Side-chain replacements in a minibinder against Yarrowia YALI0B04620p

The target was YALI0B04620p, a protein from the yeast Yarrowia, possibly represented here by a single domain. Its site was a largely helical surface that mixed charged, polar and hydrophobic side chains.

Target sequence: MTDINDKTEWTLIVASLGDHELRAERDRLQNSIQHLKRSNEELEEFVKEDDELQEVIDDNNKVIGNQEMRIQVLKAEITKRGISHSEQQVENNGSKIEEITEDADETAVPTEADEGETVIHL

Starting minibinder, 92 residues: MSFIRKLVRLFKELIREIKKSLKEVDDEEFVEEFLQNLEDFIEDILEEAENDRQDKALEKLIEQREEDLMAHYAAIRRVIRAKRKKKKKKKK

Predicted complex (target, then binder):
Amino acid sequence: MTDINDKTEWTLIVASLGDHELRAERDRLQNSIQHLKRSNEELEEFVKEDDELQEVIDDNNKVIGNQEMRIQVLKAEITKRGISHSEQQVENNGSKIEEITEDADETAVPTEADEGETVIHL
Amino acid sequence: MSFIRKLVRLFKELIREIKKSLKEVDDEEFVEEFLQNLEDFIEDILEEAENDRQDKALEKLIEQREEDLMAHYAAIRRVIRAKRKKKKKKKK
């Protein structure tokens, strides 16, 4: 069964990818599925006049199914690593303002415990 | 894979034999430094072997992406062909 072997091989490949690459590949496959589904929707109008197009739709559905399996393996690895499914970062569009915080709690701080963040400013 | 597993096994045996030889050395600072340098050297070798595995995984990923792209392109070509046939029929 080639599908079983493909999933096993894909799982090994996915285990070798970095966190960013996992999310990027998931997003690429989601986009590919969207395009294939759209193509199938457009082909449905013509299938009554051309029986060969049903075979194309069926082939596209096989590709979609394979890509859905590959997405599930990617999602499982993302969850296993405990990383966010979203690559979004917090952006500081205000530029310099984030360092100005009311630091009522910043008294005599030990230096080594202060990797934080400079919560001193906002 | 089989090669990396053999490499790990060989390094484990080598470390075991070296530790036996070092039991007779009284200079603990020398022994500790030597073992740390040996572990660092072995880690570098294993890291390079793992990078080679990652390069092969990347090649397979690129092959998969090419197959996905060709499937997408074939699907689009069929949609365009179907629309072109319909337009020719409407022309008459």
């Amino acid at each position: 069964m080639t599908d079983i072997n493909d999933k096993t091989e894909w799982t090994l490949i996915v285990a070798s990818l970095g966190d960013h690459e996992l999310r990027a590949e998931r997003d690429r496959l989601q986009n590919s599925i969207q395009h294939l589904k759209r193509s199938n929707e457009e082909l449905e109008e013509f299938v009554k006049e051309d029986d060969e197009l049903q075979e194309v739709i069926d082939d596209n559905n096989k590709v979609i199914g394979n890509q859905e399996m590959r997405i599930q393996v990617l999602k499982a690895e993302i969850t296993k690593r405990g990383i966010s499914h979203s690559e979004q970062q917090v952006e500081n569009n205000g530029s310099k303002i984030e360092e100005i915080t009311e630091d009522a709690d910043e008294t005599a701080v030990p230096t080594e415990a202060d990797e934080g963040e400079t919560v001193i400013h906002l | 894979m089989s090669f990396i597993r053999k490499l790990v096994r060989l390094f484990k045996e080598l470390i075991r034999e070296i530790k036996k030889s070092l039991k007779e050395v009284d200079d603990e600072e020398f022994v500790e430094e030597f073992l740390q340098n040996l572990e660092d050297f072995i880690e570098d070798i294993l890291e390079e072997a793992e990078n080679d595995r990652q390069d092969k995984a990347l090649e397979k990923l690129i092959e998969q992406r090419e197959e996905d792209l060709m499937a997408h392109y074939a699907a689009i070509r069929r949609v365009i062909r179907a629309k072109r046939k319909k337009k020719k029929k409407k022309k008459k």

The binder's third helix ran along the site, from target W10 and I13 to target F46. All structures and binding outcomes here were predicted by computation, and none was measured in an assay. Each design was made from, and compared with, the best one so far, called the incumbent. Replacements always refer to the binder.

The first design, V79A, shortened a third-helix valine that rested against target S39, E42 and L43. It ranked lower than the starting sequence. No reliable binding arrangement emerged, perhaps because alanine left the valine's space partly empty.

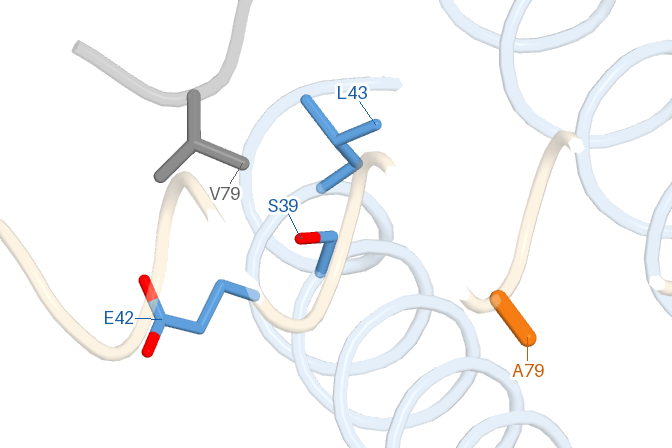
V79A beside target S39, E42 and L43, with the old side chain gray, the new one orange and target residues blue. Each close-up shows one of several predicted models, with close polar atoms joined by dashes; a bond that most other predictions lack is treated as absent in the text.

In the second helix, F30W enlarged a phenylalanine that had no consistent contact with the target. The ranking was essentially unchanged, and the incumbent stayed. The tryptophan reached target R38, and binder R78 gained a salt bridge to target E52, but these contacts brought no evident advantage.

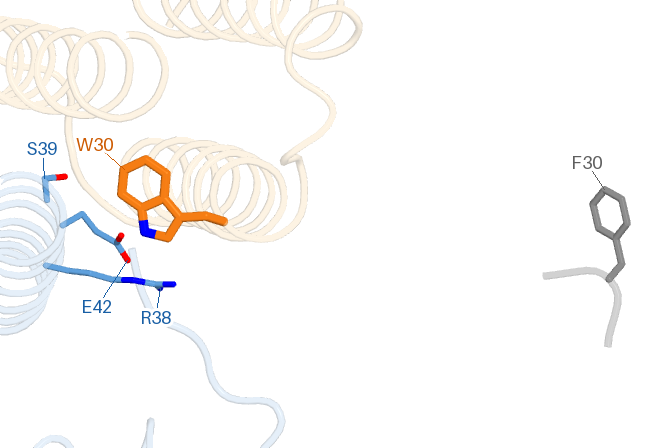
F30W with target R38, S39 and E42.

A71M lengthened a third-helix alanine that sat against target V63. This design was predicted to bind more weakly. Its placement was uncertain, and methionine may have been too bulky for such a close approach between helices.

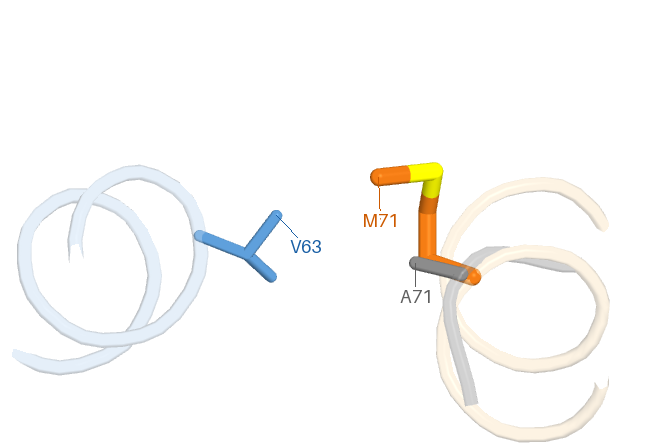
A71M next to target V63.

The next design combined Q54E, R78K and K83M. Loop residue Q54 had grazed target S16. In the third helix, R78 had leaned on target V56, while K83 had paired with target E42 and lain against F46. The combination was inferior by the score. It gave no dependable complex; losing the lysine's charge was one possible cause.

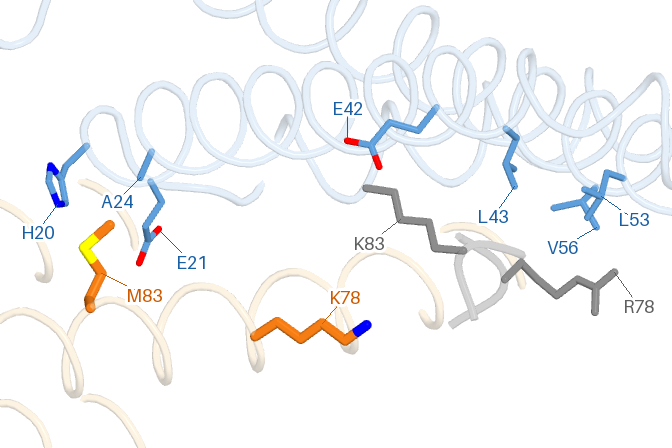
R78K and K83M, with target residues including E42, L43, L53 and V56.

A75R, A82S and K85E altered the third helix, where A75 had brushed target L36, S39 and N60, A82 had met target F46, and K85 had formed a salt bridge with target D50. The design ranked lower and could not be placed reliably. Crowding by arginine or repulsion between glutamate and target D50 could have contributed.

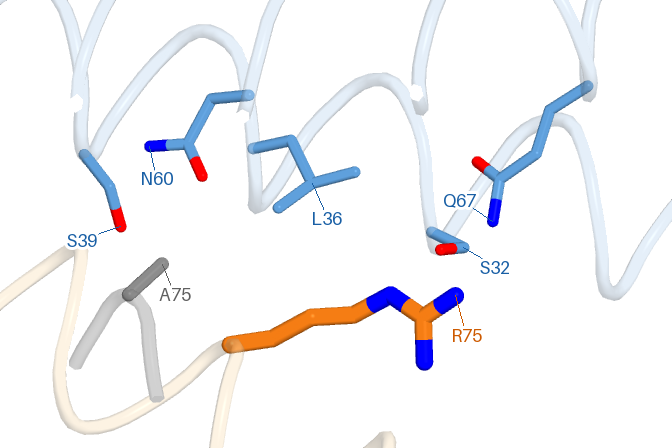
A75R among target S32, L36, S39, N60 and Q67.

L61I, D68N and I76V came together in the same helix. L61 had touched target W10 and E25, and I76 had skimmed target S39. D68, although near the like-charged target E25, had made salt bridges to target R28 and R70 and a hydrogen bond to Q67. Predicted binding weakened, with no clear arrangement. Neutralizing the aspartate was a plausible cause, though not an isolated one.

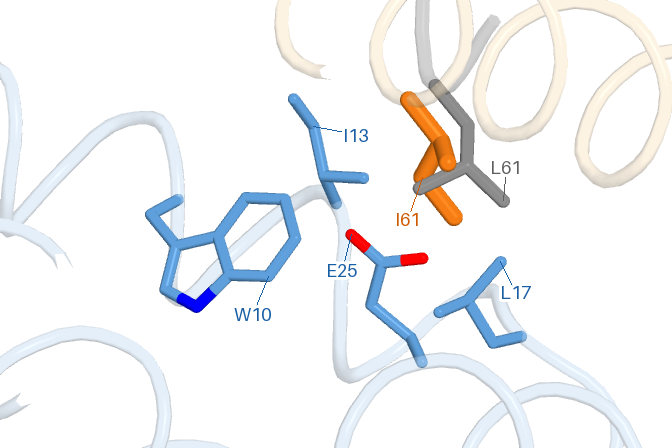
L61I with target W10, I13, L17 and E25.

A82G removed the methyl group that faced target F46. The result was inferior by the score, and its contacts were unresolved. Glycine offers less packing surface and tends to destabilize helices, so either effect might have mattered.

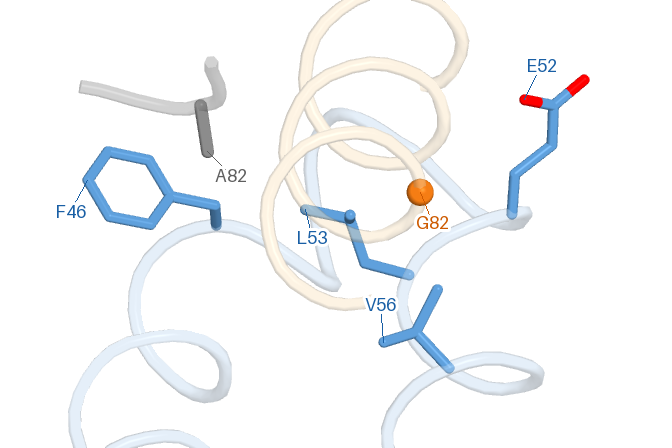
A82G near target F46, E52, L53 and V56.

R78L put a hydrophobic residue in place of the arginine lying on target V56. It ranked below the incumbent, without a trustworthy complex. Arginine may have suited this spot because its long stem could pack while its charge complemented nearby target E52.

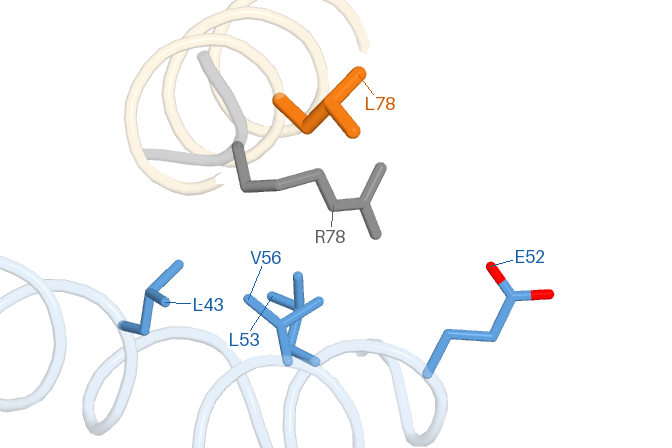
R78L with target L43, E52, L53 and V56.

D68A, R78N and K83M replaced, respectively, the aspartate bridging target R28 and R70, the arginine on target V56, and the lysine paired with target E42. This design was expected to bind more weakly. Its position was unsettled, possibly reflecting the removal of charge pairs at separate points along the helix.

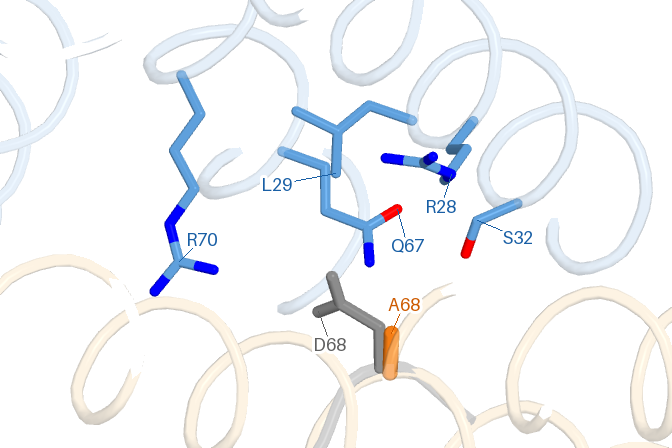
D68A amid target R28, L29, S32, Q67 and R70.

Near the end of the third helix, K86R exchanged a lysine resting on target F46 for arginine. The design ranked higher and became the incumbent. R86 kept that packing and added a salt bridge to target E49 and a hydrogen bond to the backbone of target E45. Elsewhere, binder Q64 settled against target R70. Arginine's broad guanidinium group probably reached partners that lysine's single amine could not engage together.

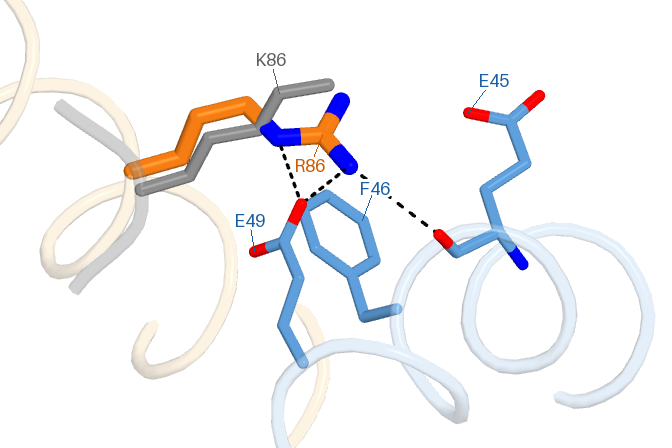
K86R beside target E45, F46 and E49.

With K86R carried forward, F34Q changed a second-helix phenylalanine that had no lasting target contact. It was inferior by the score. The glutamine found no steady partner either, but the binder shifted: its A57 left target I13, and its Q64 traded packing on target R70 for a hydrogen bond. The phenylalanine may have supported the binder's own fold.

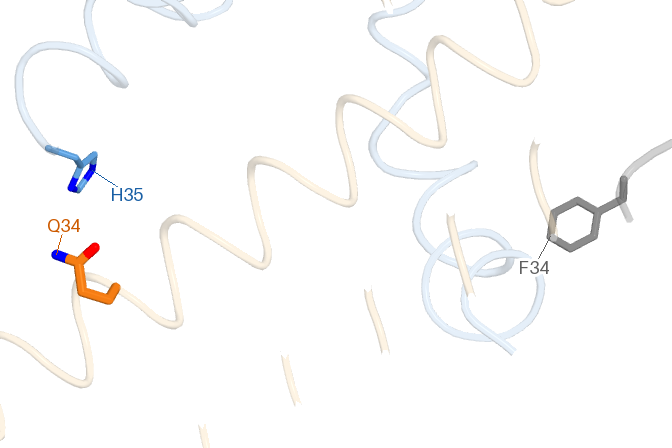
F34Q with target H35.

D68Q, on its own, replaced the aspartate that engaged target R28, Q67 and R70. Predicted binding was far weaker, and no convincing complex formed. Glutamine is longer and neutral, which suggested that a compact negative charge between the arginines outweighed any repulsion from target E25.

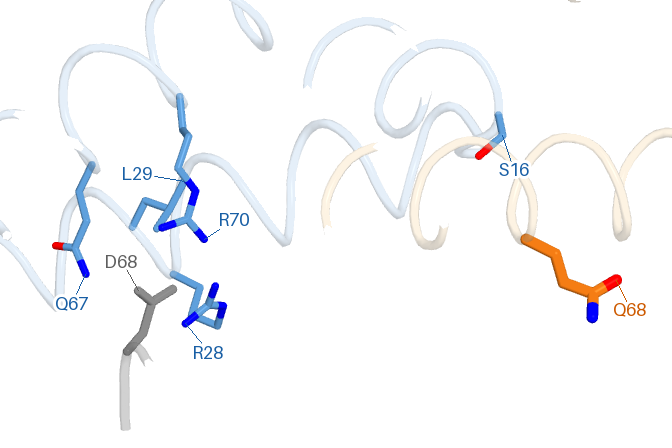
D68Q with target residues including R28, Q67 and R70.

L61Y, D68T and K83Y changed the leucine on target W10, that same aspartate, and the lysine contacting target E42 and F46. The design ranked far lower, leaving its contacts uncertain. Loss of the aspartate might have sufficed, although either bulky tyrosine could have added to the cost.

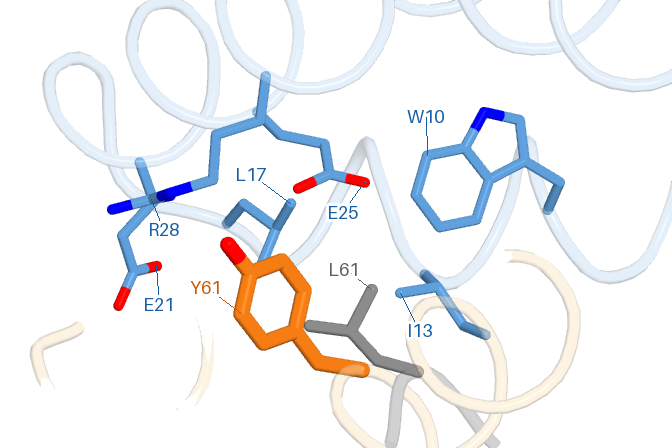
L61Y among target W10, I13, L17, E21, E25 and R28.

Another design joined M1I, Q54Y and V79Q. M1 had touched target L12, Q54 had just reached target S16, and V79 had nestled against target S39, E42 and L43. It proved far inferior by the score and had no well-defined placement. Burying a polar amide in the valine's space was a possible reason.

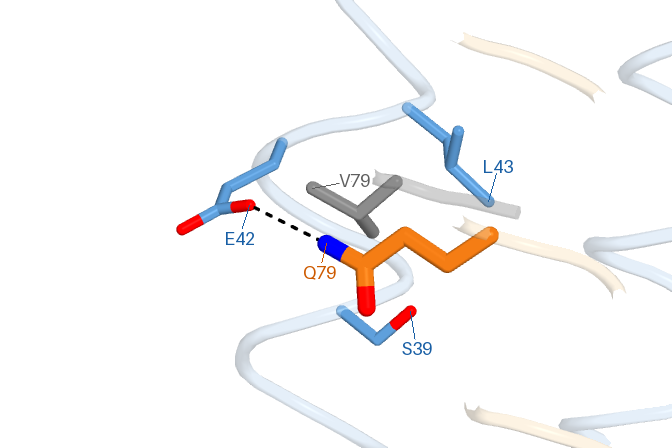
V79Q facing target S39, E42 and L43.

Q64S, R65M and A75G all lay in the third helix. Q64 had contacted target W10 and R70, R65 had paired with target E25 while lying against R28, and A75 had lightly met target L36, S39 and N60. The design was predicted to bind more weakly. Without a reliable structure, lost packing, lost charge and greater flexibility all remained candidate explanations.

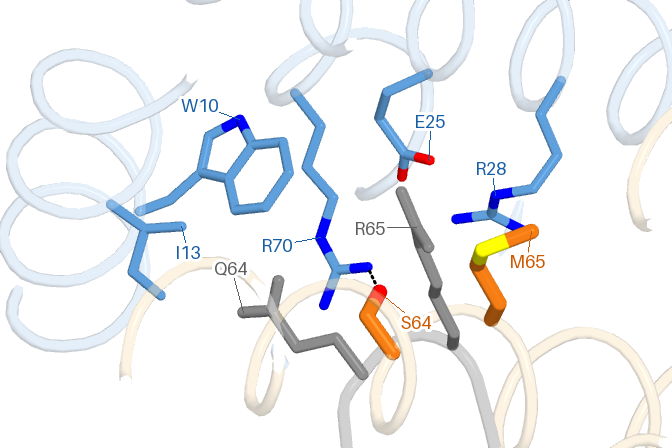
Q64S and R65M with target W10, I13, E25, R28 and R70.

F30W returned alongside the third-helix replacements L69Y and H72Q. Neither F30 nor L69 had held a consistent target contact, while H72 had rested on target H35. This design ranked far higher and became the incumbent, carrying all three forward. W30 lay across target R38, S39 and E42, whereas Y69 only grazed target R28. Q72 hydrogen-bonded to target S32 and fitted against S32, H35 and L36.

Binder E33 also gained a hydrogen bond to target N31 and packing with H35, although binder E28 approached the like-charged target E42 and binder A57 left target I13. The flexible glutamine may have fitted this partly polar patch better than a ring, letting the second helix engage. F30W alone had made little difference earlier, and the other two were never isolated, so no single replacement could take the credit.

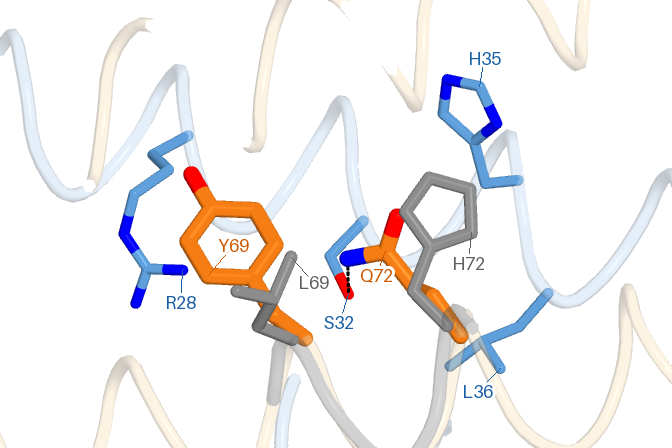
H72Q and L69Y with target R28, S32, H35 and L36.

R65Q neutralized the arginine that paired with target E25 but also lay against the positive target R28. It ranked lower. Glutamine kept the packing and made a hydrogen bond to E25, while the binder shifted and its R78 lost contact with target L53. The salt bridge was apparently worth more than relief from repulsion.

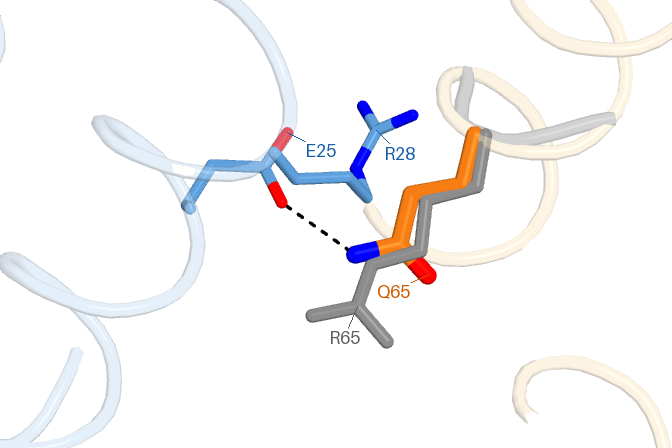
R65Q beside target E25 and R28.

The same replacement, R65Q, was then combined with D27I in a loop and K91A near the binder's end, two positions without steady target contacts. Predicted binding was weaker than the incumbent's. I27 and A91 remained unengaged, and Q65 again offered target E25 a hydrogen bond instead of a salt bridge, the likeliest cost. Binder E33 gained a hydrogen bond to target H35, but binder A71 and R78 parted from target V63 and L53, respectively.

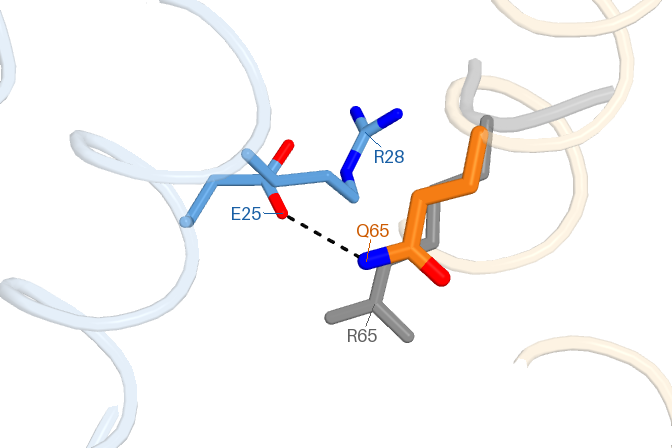
R65Q in the combined design, with target E25 and R28.

The best design overall carried F30W, L69Y, H72Q and K86R. It ranked far higher than the start, and its interface was predicted with confidence.

Final sequence: MSFIRKLVRLFKELIREIKKSLKEVDDEEWVEEFLQNLEDFIEDILEEAENDRQDKALEKLIEQREEDYMAQYAAIRRVIRAKRKRKKKKKK

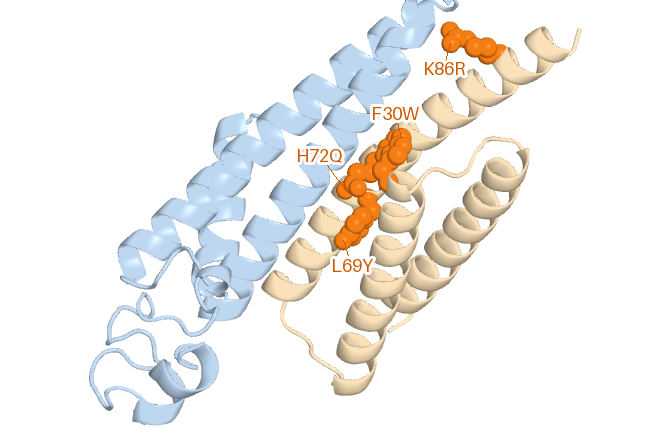
The whole final complex, with the target pale blue, the binder pale orange and side chains that differ from the start as orange spheres.

For this target, the predictions favored a long binder helix with charges matched along its length: aspartate at 68 between target R28 and R70, arginine at 65 opposite target E25, and arginine at 86 reaching target E45, F46 and E49. Binder K60 and K83 paired with target E9 and E42, though neither was tested alone. Packing favored alanine at 71 and 82 against target V63 and F46, valine at 79 against target L43, and arginine at 78 along target L53 and V56. Tryptophan at 30, tyrosine at 69 and glutamine at 72 were favored as a set, near the target's stretch from R28 to E42. The binder changes to avoid, by these predictions, were neutralizing 65 or 68, adding bulk at 71, trimming 79 or 82, placing leucine at 78, and making F34 polar, even though it had no steady contact with the target.